Substitutions in a nanobody directed at an HTH cro/C1-type domain

The target is an HTH cro/C1-type domain-containing protein from Bacillota.

Target sequence: MEATIGSIIRRKRGEKGISQTRLATRIGRSPQLICDIESGRKKPSIDTLIAIAKELDISLDDIFFRK

Starting nanobody, numbered sequentially along the chain: QVQLVESGGGPVEAGGSLRLSCAASGRTLSTYLVAWFRQAPGKEREFLSVLLPDGRIASIADSVKGRFTMSRDPAKITVYLQMNGLKPEDTAVYYCAALNEWPTSLHLRREDFDDWGQGTQVTVSS

Co-folded model of the target and the binder:
């Protein structure tokens, strides 16, 4: 599967050893939402993405590209 | 859905400055990612810059880096594009676009934006 925002989140979360439940708690969201985002079933709101990126040290500057 | 309105375009001499505005009708853009694009005659719509809801400029095209910048007013009703050192090649219709959810793809592309303004013409004379 091509890289998705959800797959990057899952990989970075795994590298830090953080469960979906722990990540969700830290950003004030449900574990189901994290699961849905990582699987690609749901698009994250921009605020949710910012919170995830901050928690996982993901640089949003590197993922804005045009084709 | 949000209805966007651009303003502030017009004729300007080379070397000059303009500030474009983008506002949503009847609501704030406080939770939105807002981007500016431009389209010169005969060219594809070009991405310029994107501003996150937290106030960071997350990306800016190399062609305008150091000359263009984005900001929001404190109430987050209006998003601005400040354009300095304008050149004839900056002549284009300028569009704002807004997005409140990230697509599932890794990278943000112009087709991912659902909400666009009508465009405002900028014409830079030499």

All structures and outcomes here come from computed predictions, not from measurements.

1. H107F replaces a CDR3 histidine that rests on target I63 and hydrogen-bonds to its backbone. With H107F, predicted affinity stays about where it was, and the starting design remains the reference, the best design so far. The phenyl ring meets target F64 and R66, while binder L52, A58 and W102 lose touch with F64, so gains and losses may cancel.

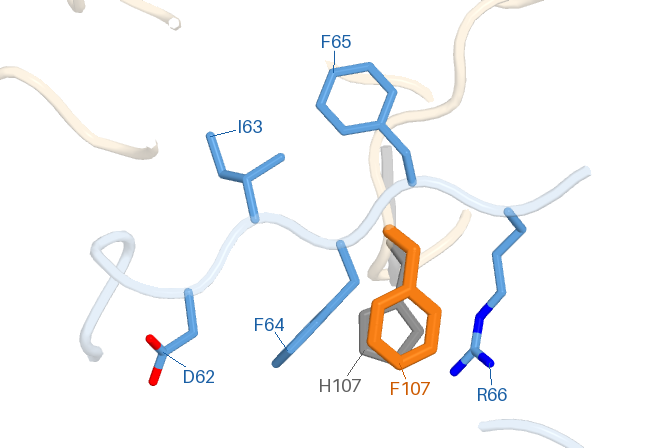
H107F beside target D62 through R66, with the old side chain gray, the new one orange and target residues blue. Each close-up shows one of several predicted models, with close polar atoms joined by dashes; the text counts only contacts that most of the models share.

2. L108I alters a CDR3 leucine lying against target F64. Built from the reference, the variant is predicted to be the stronger binder, and it is carried forward. I108 touches target I63 and forms backbone hydrogen bonds with I63 and F65, while framework F37 and F47 take up target F64. The β-branched side chain probably favors an extended backbone suited to this pairing.

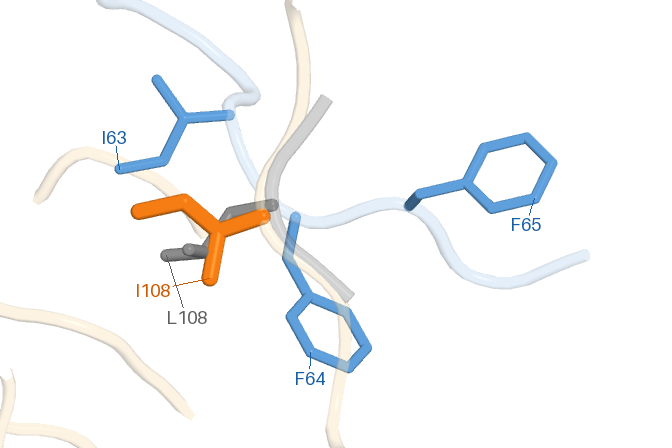
L108I with target I63, F64 and F65.

3. N100F changes a CDR3 asparagine whose backbone bonds to that of target I46. In this variant, modelled recognition of the target is poorer, and N100 stays. F100 keeps the bond and adds contact with target S45, but binder I60 loses its hydrogen bond to target R66. The bulky ring may shift the binder's seating.

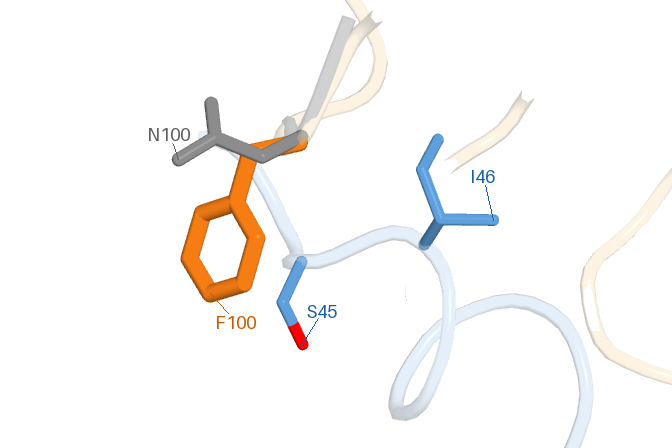
N100F with target S45 and I46.

4. P103G removes a CDR3 proline that only grazes target I5 and K43. The substitution seems to diminish predicted affinity greatly and is dropped. Glycine is similarly peripheral, but binder E101 leaves target K43. Proline restricts the backbone whereas glycine frees it, so the loss likely reflects a less well-defined loop.

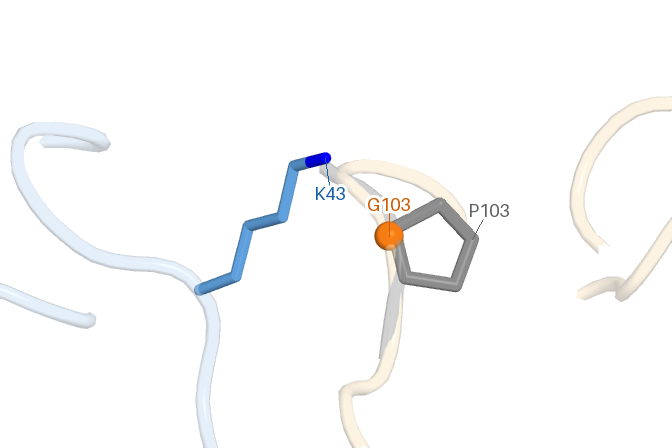
P103G with target K43.

5. L106Y enlarges a CDR3 leucine that scarcely reaches target A3, I5 and I8. Following L106Y, the complex is predicted to be more stable, and the variant becomes the reference. Tyrosine lies against target I5, I8 and S59 and hydrogen-bonds to the S59 backbone. Its ring appears to fill hydrophobic space that leucine leaves open.

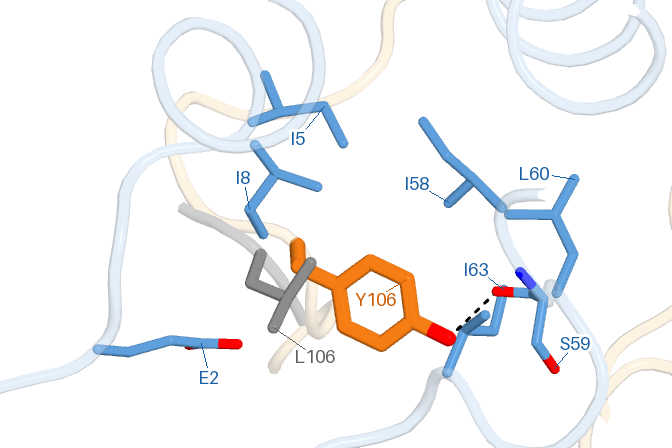
L106Y among target residues including I5, I8 and S59.

6. W102F+S105G+R109G trims CDR3. W102 sits among target I5, P44, I46, L49, L60 and I63, S105 brushes target E2 through I5, and R109 leans on target F65. With these substitutions, computed affinity falls steeply, and none is kept. F102 trades target L60 for F64, and both glycines make only marginal contact. Reduced packing and a looser loop are plausible causes, but their shares cannot be separated.

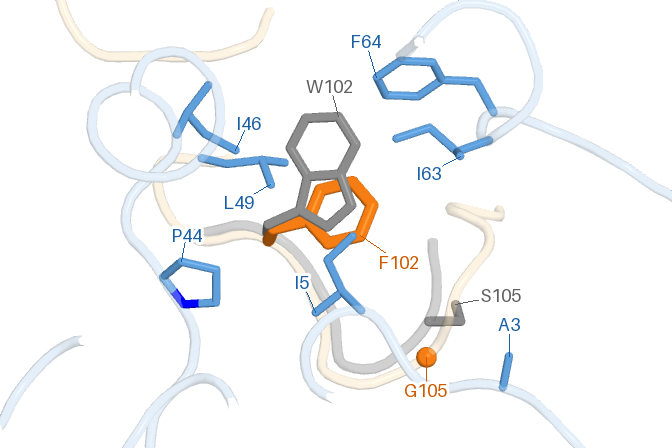
W102F+S105G with target residues including I5, P44, I46 and L49.

7. A58M lengthens a CDR2 alanine that touches target I63 and pairs with the backbone of D62 and I63. The variant is predicted to bind more weakly than the reference and is set aside. Methionine reaches target L60, D61 and I63, but the backbone bonds disappear. A small side chain probably lets the two chains approach closely enough to pair.

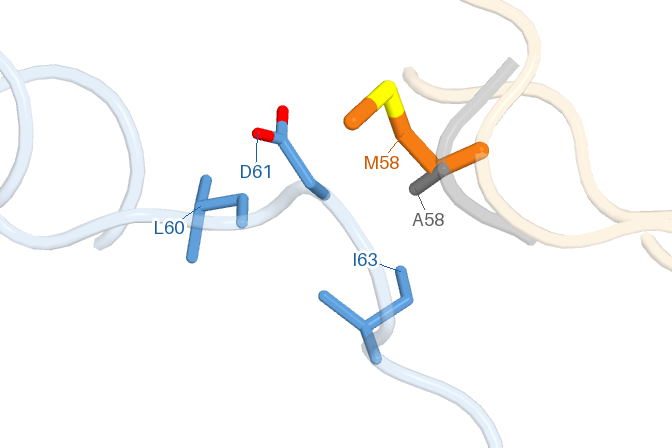
A58M with target L60, D61 and I63.

8. L33V+E101Q+F113L alters a CDR1 contact with target I46, a CDR3 contact with target K43 and a faint CDR3 contact with target F64, respectively. In this variant, predicted recognition is poorer, and the reference stands. Each new residue keeps the same partner, although binder T104, Y106 and H107 lose some packing. The contacts do not reveal which substitution is responsible.

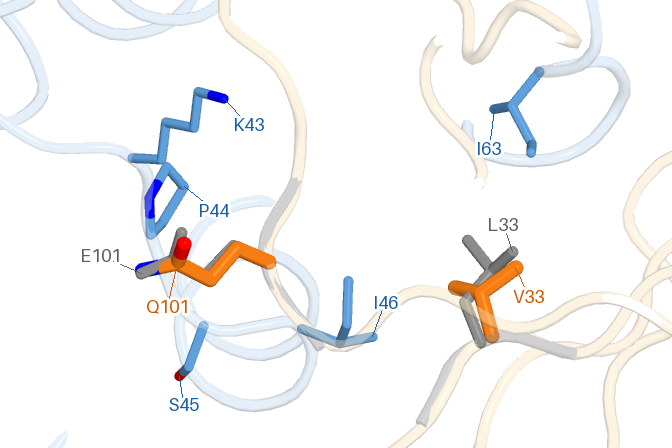
L33V+E101Q with target K43 through I46 and I63.

9. S105Y+Y106F+H107L rewrites a stretch of CDR3. S105 skims the target's N-terminus, Y106 engages target I5, I8 and S59, and H107 hydrogen-bonds to target E2 while touching I63, F64 and F65. The combination seems to enhance predicted affinity and becomes the reference. Y105 covers target E2 and T4, and L107 rests on target I63 and F65. F106 nestles among target I5, I8, I58, L60 and I63 and pairs with the A3 backbone. Broader nonpolar burial may outweigh the lost hydrogen bonds, though no single substitution can be credited.

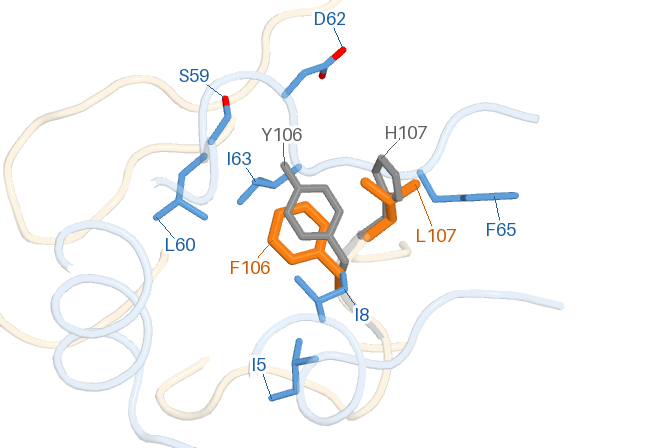
Y106F+H107L with target residues including I5, I8, L60, I63 and F65.

10. F106I takes the aromatic ring out of the cluster formed by target I5, I8, I58, L60 and I63. Following F106I, the modelled complex is less stable, so F106 stays. Isoleucine retains target I5, I8 and L60 but loses I58, I63 and the backbone bond to A3. Like leucine earlier, it seems too small to fill the site.

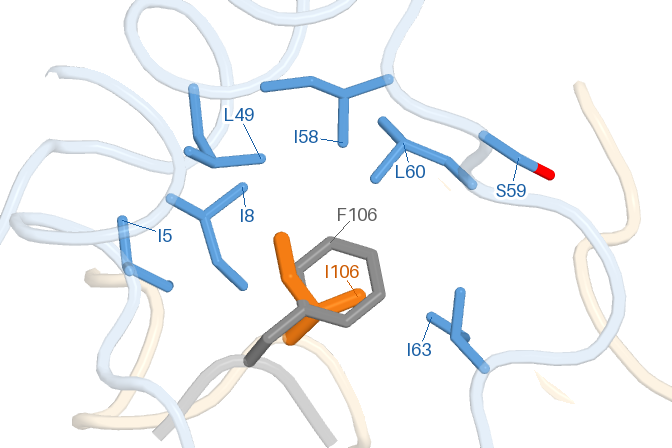
F106I with target residues including I5, I8, I58, L60 and I63.

11. P53L replaces a CDR2 proline seated on the target helix at I46 and I50. With P53L, predicted affinity falls sharply, and the proline is retained. Leucine finds no lasting contact, and binder A58 loses its backbone bonds to target D62 and I63. The compact ring probably both fits the helix surface and holds CDR2 in register.

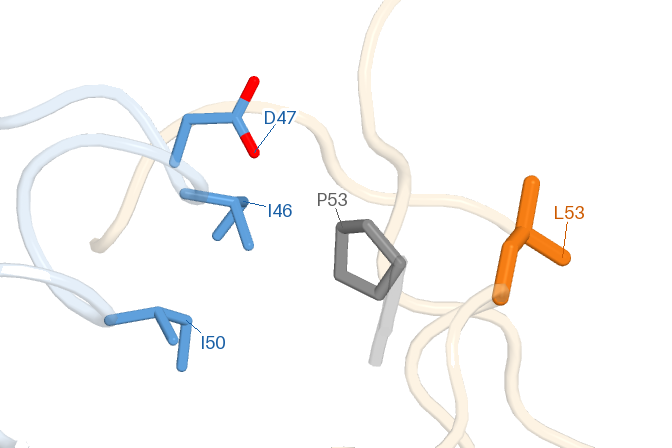
P53L with target I46, D47 and I50.

12. N100T exchanges an asparagine that, in the present reference, only brushes target S45 and I46. The variant is predicted to be neither a stronger nor a weaker binder, and the reference is unchanged. T100 makes a backbone hydrogen bond with target I46. That bond needs no particular side chain, and threonine seems small enough to avoid the penalty seen with phenylalanine.

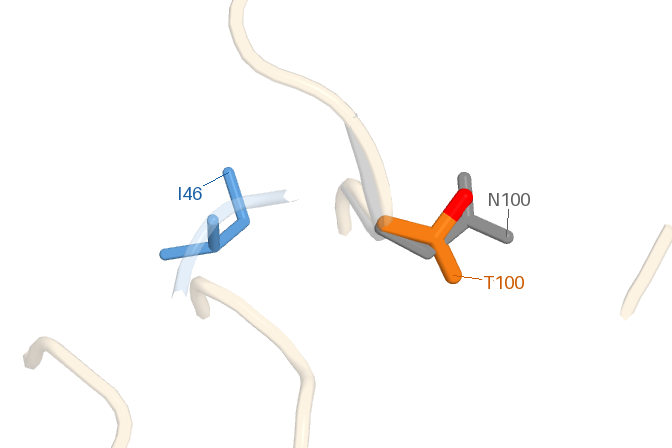
N100T with target I46.

13. A58F+W102F+P103E changes the alanine paired with target D62 and I63, the tryptophan in the target's hydrophobic patch, and the proline near target I5 and K43. In this variant, predicted recognition is far poorer, and it is discarded. No reliable binding arrangement emerges, so new contacts cannot be assigned. Crowding at 58, lost packing at 102 and a freer backbone at 103 could each contribute.

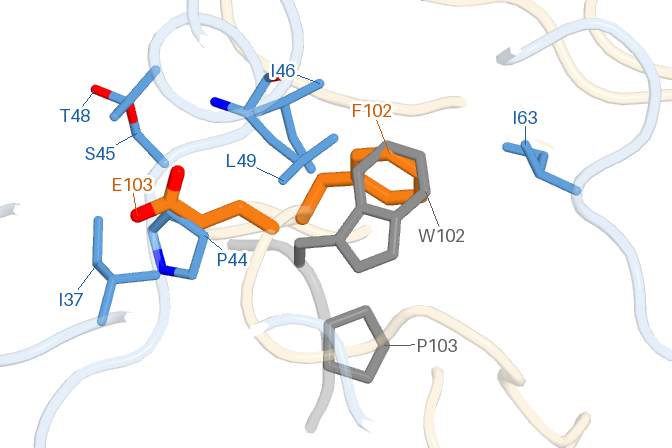
W102F+P103E laid onto the reference pose, with target residues including P44, I46, L49 and I63.

14. L33F enlarges the CDR1 leucine that touches target I46. It seems to diminish computed affinity severely, and L33 is kept. The binder's position on the target becomes uncertain. A rigid ring may not fit beside target I46, though there are no dependable contacts to confirm this.

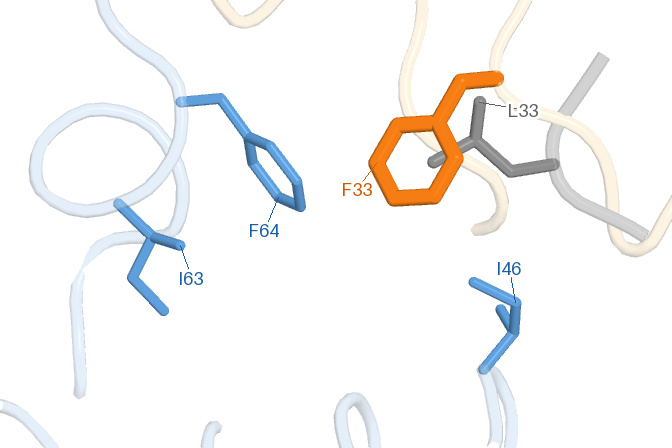
L33F with target I46, I63 and F64.

15. P103Y+F106W+I108Y puts larger aromatic residues in place of the proline near target K43, the phenylalanine against target I5 and I8, and the isoleucine paired with target I63 and F65. Following these substitutions, the complex is expected to be much less stable, and the reference holds. The variant cannot be placed with confidence. Excess bulk or a reshaped CDR3 may be responsible, but this step isolates neither.

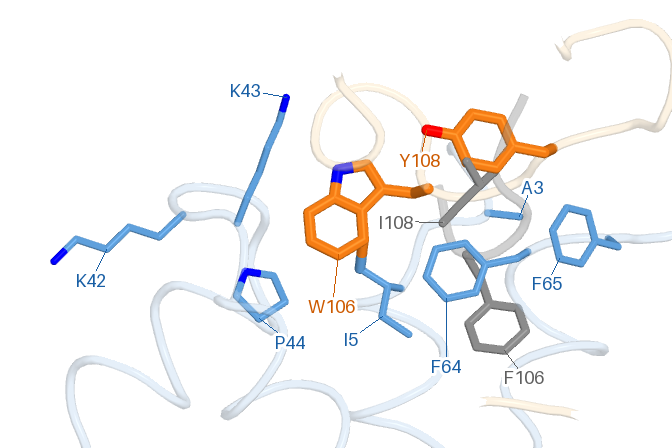
F106W+I108Y with target residues including A3, I5, F64 and F65.

16. P103F changes only the proline at the fringe of target I5 and K43. With P103F, predicted affinity falls a long way, and P103 remains. The modelled complex is too uncertain to supply contacts. Since both glycine and phenylalanine fare badly here, proline's backbone constraint probably matters more than its size.

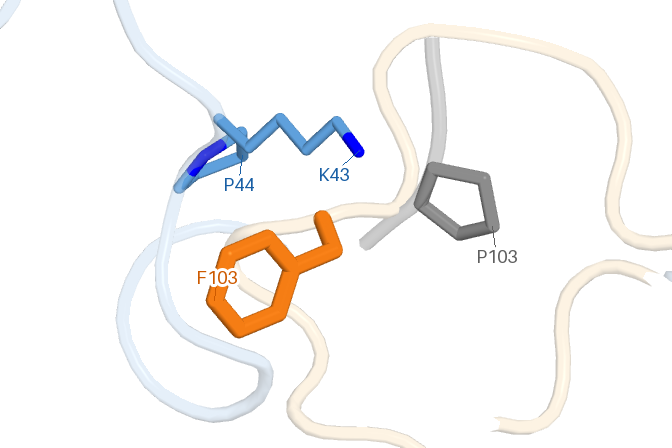
P103F laid onto the reference pose, with target K43 and P44.

17. L99I moves the branch point of a CDR3 side chain that hardly reaches target I46. The variant is predicted to bind about as strongly as the reference and is not adopted. Isoleucine makes the same glancing contact, which may explain why either isomer serves.

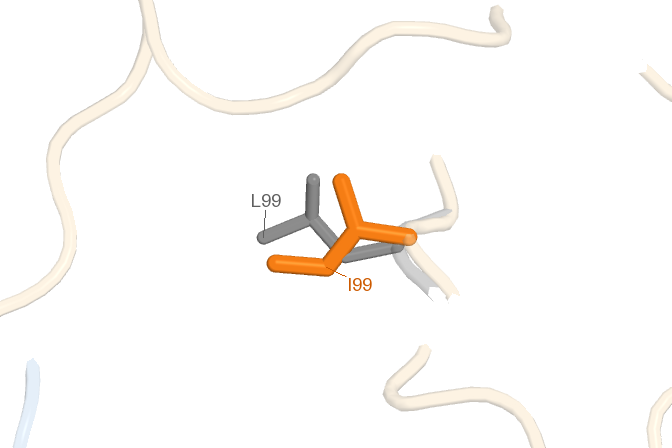
L99I, with no target residue near enough to be drawn.

18. V50M+P53S+E101G alters the CDR2 valine on target I63, the proline on target I46 and I50, and the CDR3 glutamate against target K43. In this variant, modelled recognition is much poorer, and the substitutions are rejected. No trustworthy docking geometry is found. Loss of P53 is a plausible cause in light of step 11, but the other substitutions may share the cost.

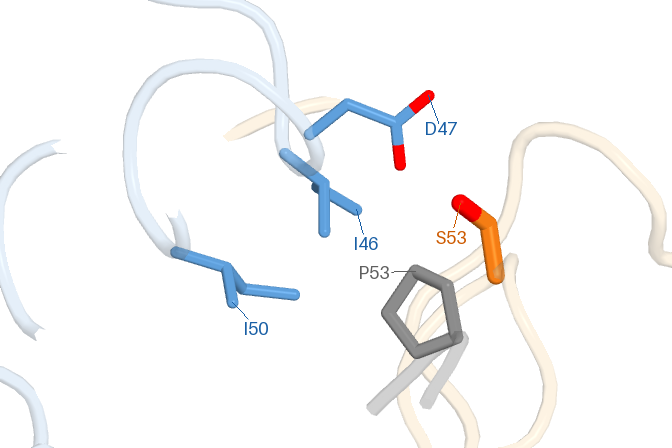
P53S with target I46, D47 and I50.

19. W102Y replaces the tryptophan that spans target I5, P44, I46, L49, L60 and I63 and bonds to the P44 backbone. It seems to diminish predicted affinity greatly, and W102 stays. The prediction settles on no credible arrangement. Tyrosine is smaller and would bring a hydroxyl into nonpolar surroundings. Both variants containing W102F also fare badly, which is consistent with a need for the full indole.

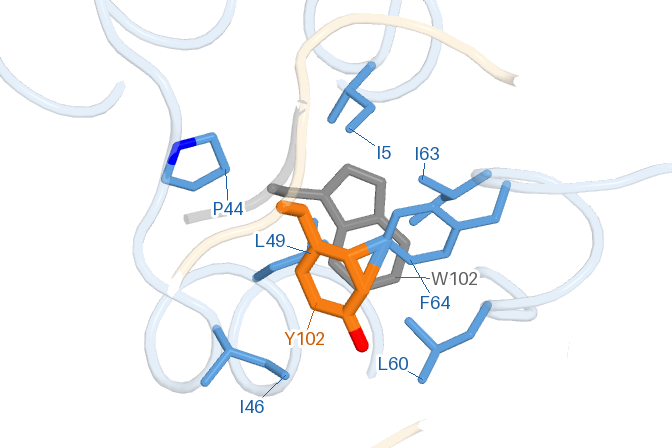
W102Y with target I5, P44, I46, L49, L60, I63 and F64.

The best design overall is the reference from step 9. It carries S105Y+L106F+H107L+I108L's counterpart in reverse at position 108, that is, S105Y+L106F+H107L+L108I relative to the start. It is predicted to bind far better than the starting nanobody, with a confidently modelled interface.

Final sequence: QVQLVESGGGPVEAGGSLRLSCAASGRTLSTYLVAWFRQAPGKEREFLSVLLPDGRIASIADSVKGRFTMSRDPAKITVYLQMNGLKPEDTAVYYCAALNEWPTYFLIRREDFDDWGQGTQVTVSS

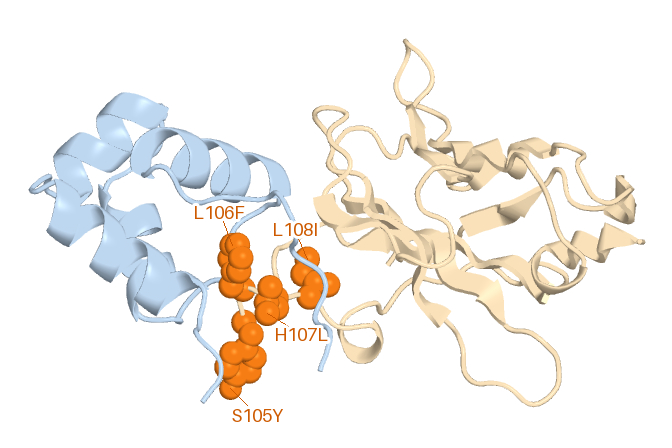
The whole final complex, with the target pale blue, the binder pale orange and the side chains that differ from the start as orange spheres.

The predictions favor a binder that covers the target's hydrophobic patch with two aromatic side chains. Tryptophan at 102 reaches from target I5 across I46 and L49 to L60 and I63, and phenylalanine or tyrosine at 106 serves better than an aliphatic residue beside target I5 and I8. Y105 and L107, favored as a set with F106, extend the contact toward the target's two ends.

Backbone pairing with target D62, I63 and F65 is the other main support. It is best served by a small residue at 58 and by isoleucine rather than leucine at 108, with framework F37 and F47 receiving target F64. Prolines are preferred at 53 and 103, probably for loop shape, even though P103 has little contact of its own.

Conservative substitutions at 99 and 100 make little predicted difference. The changes to avoid are added bulk at 33, 58 or 100, a smaller ring at 102, loss of the aromatic ring at 106, and replacement of either proline.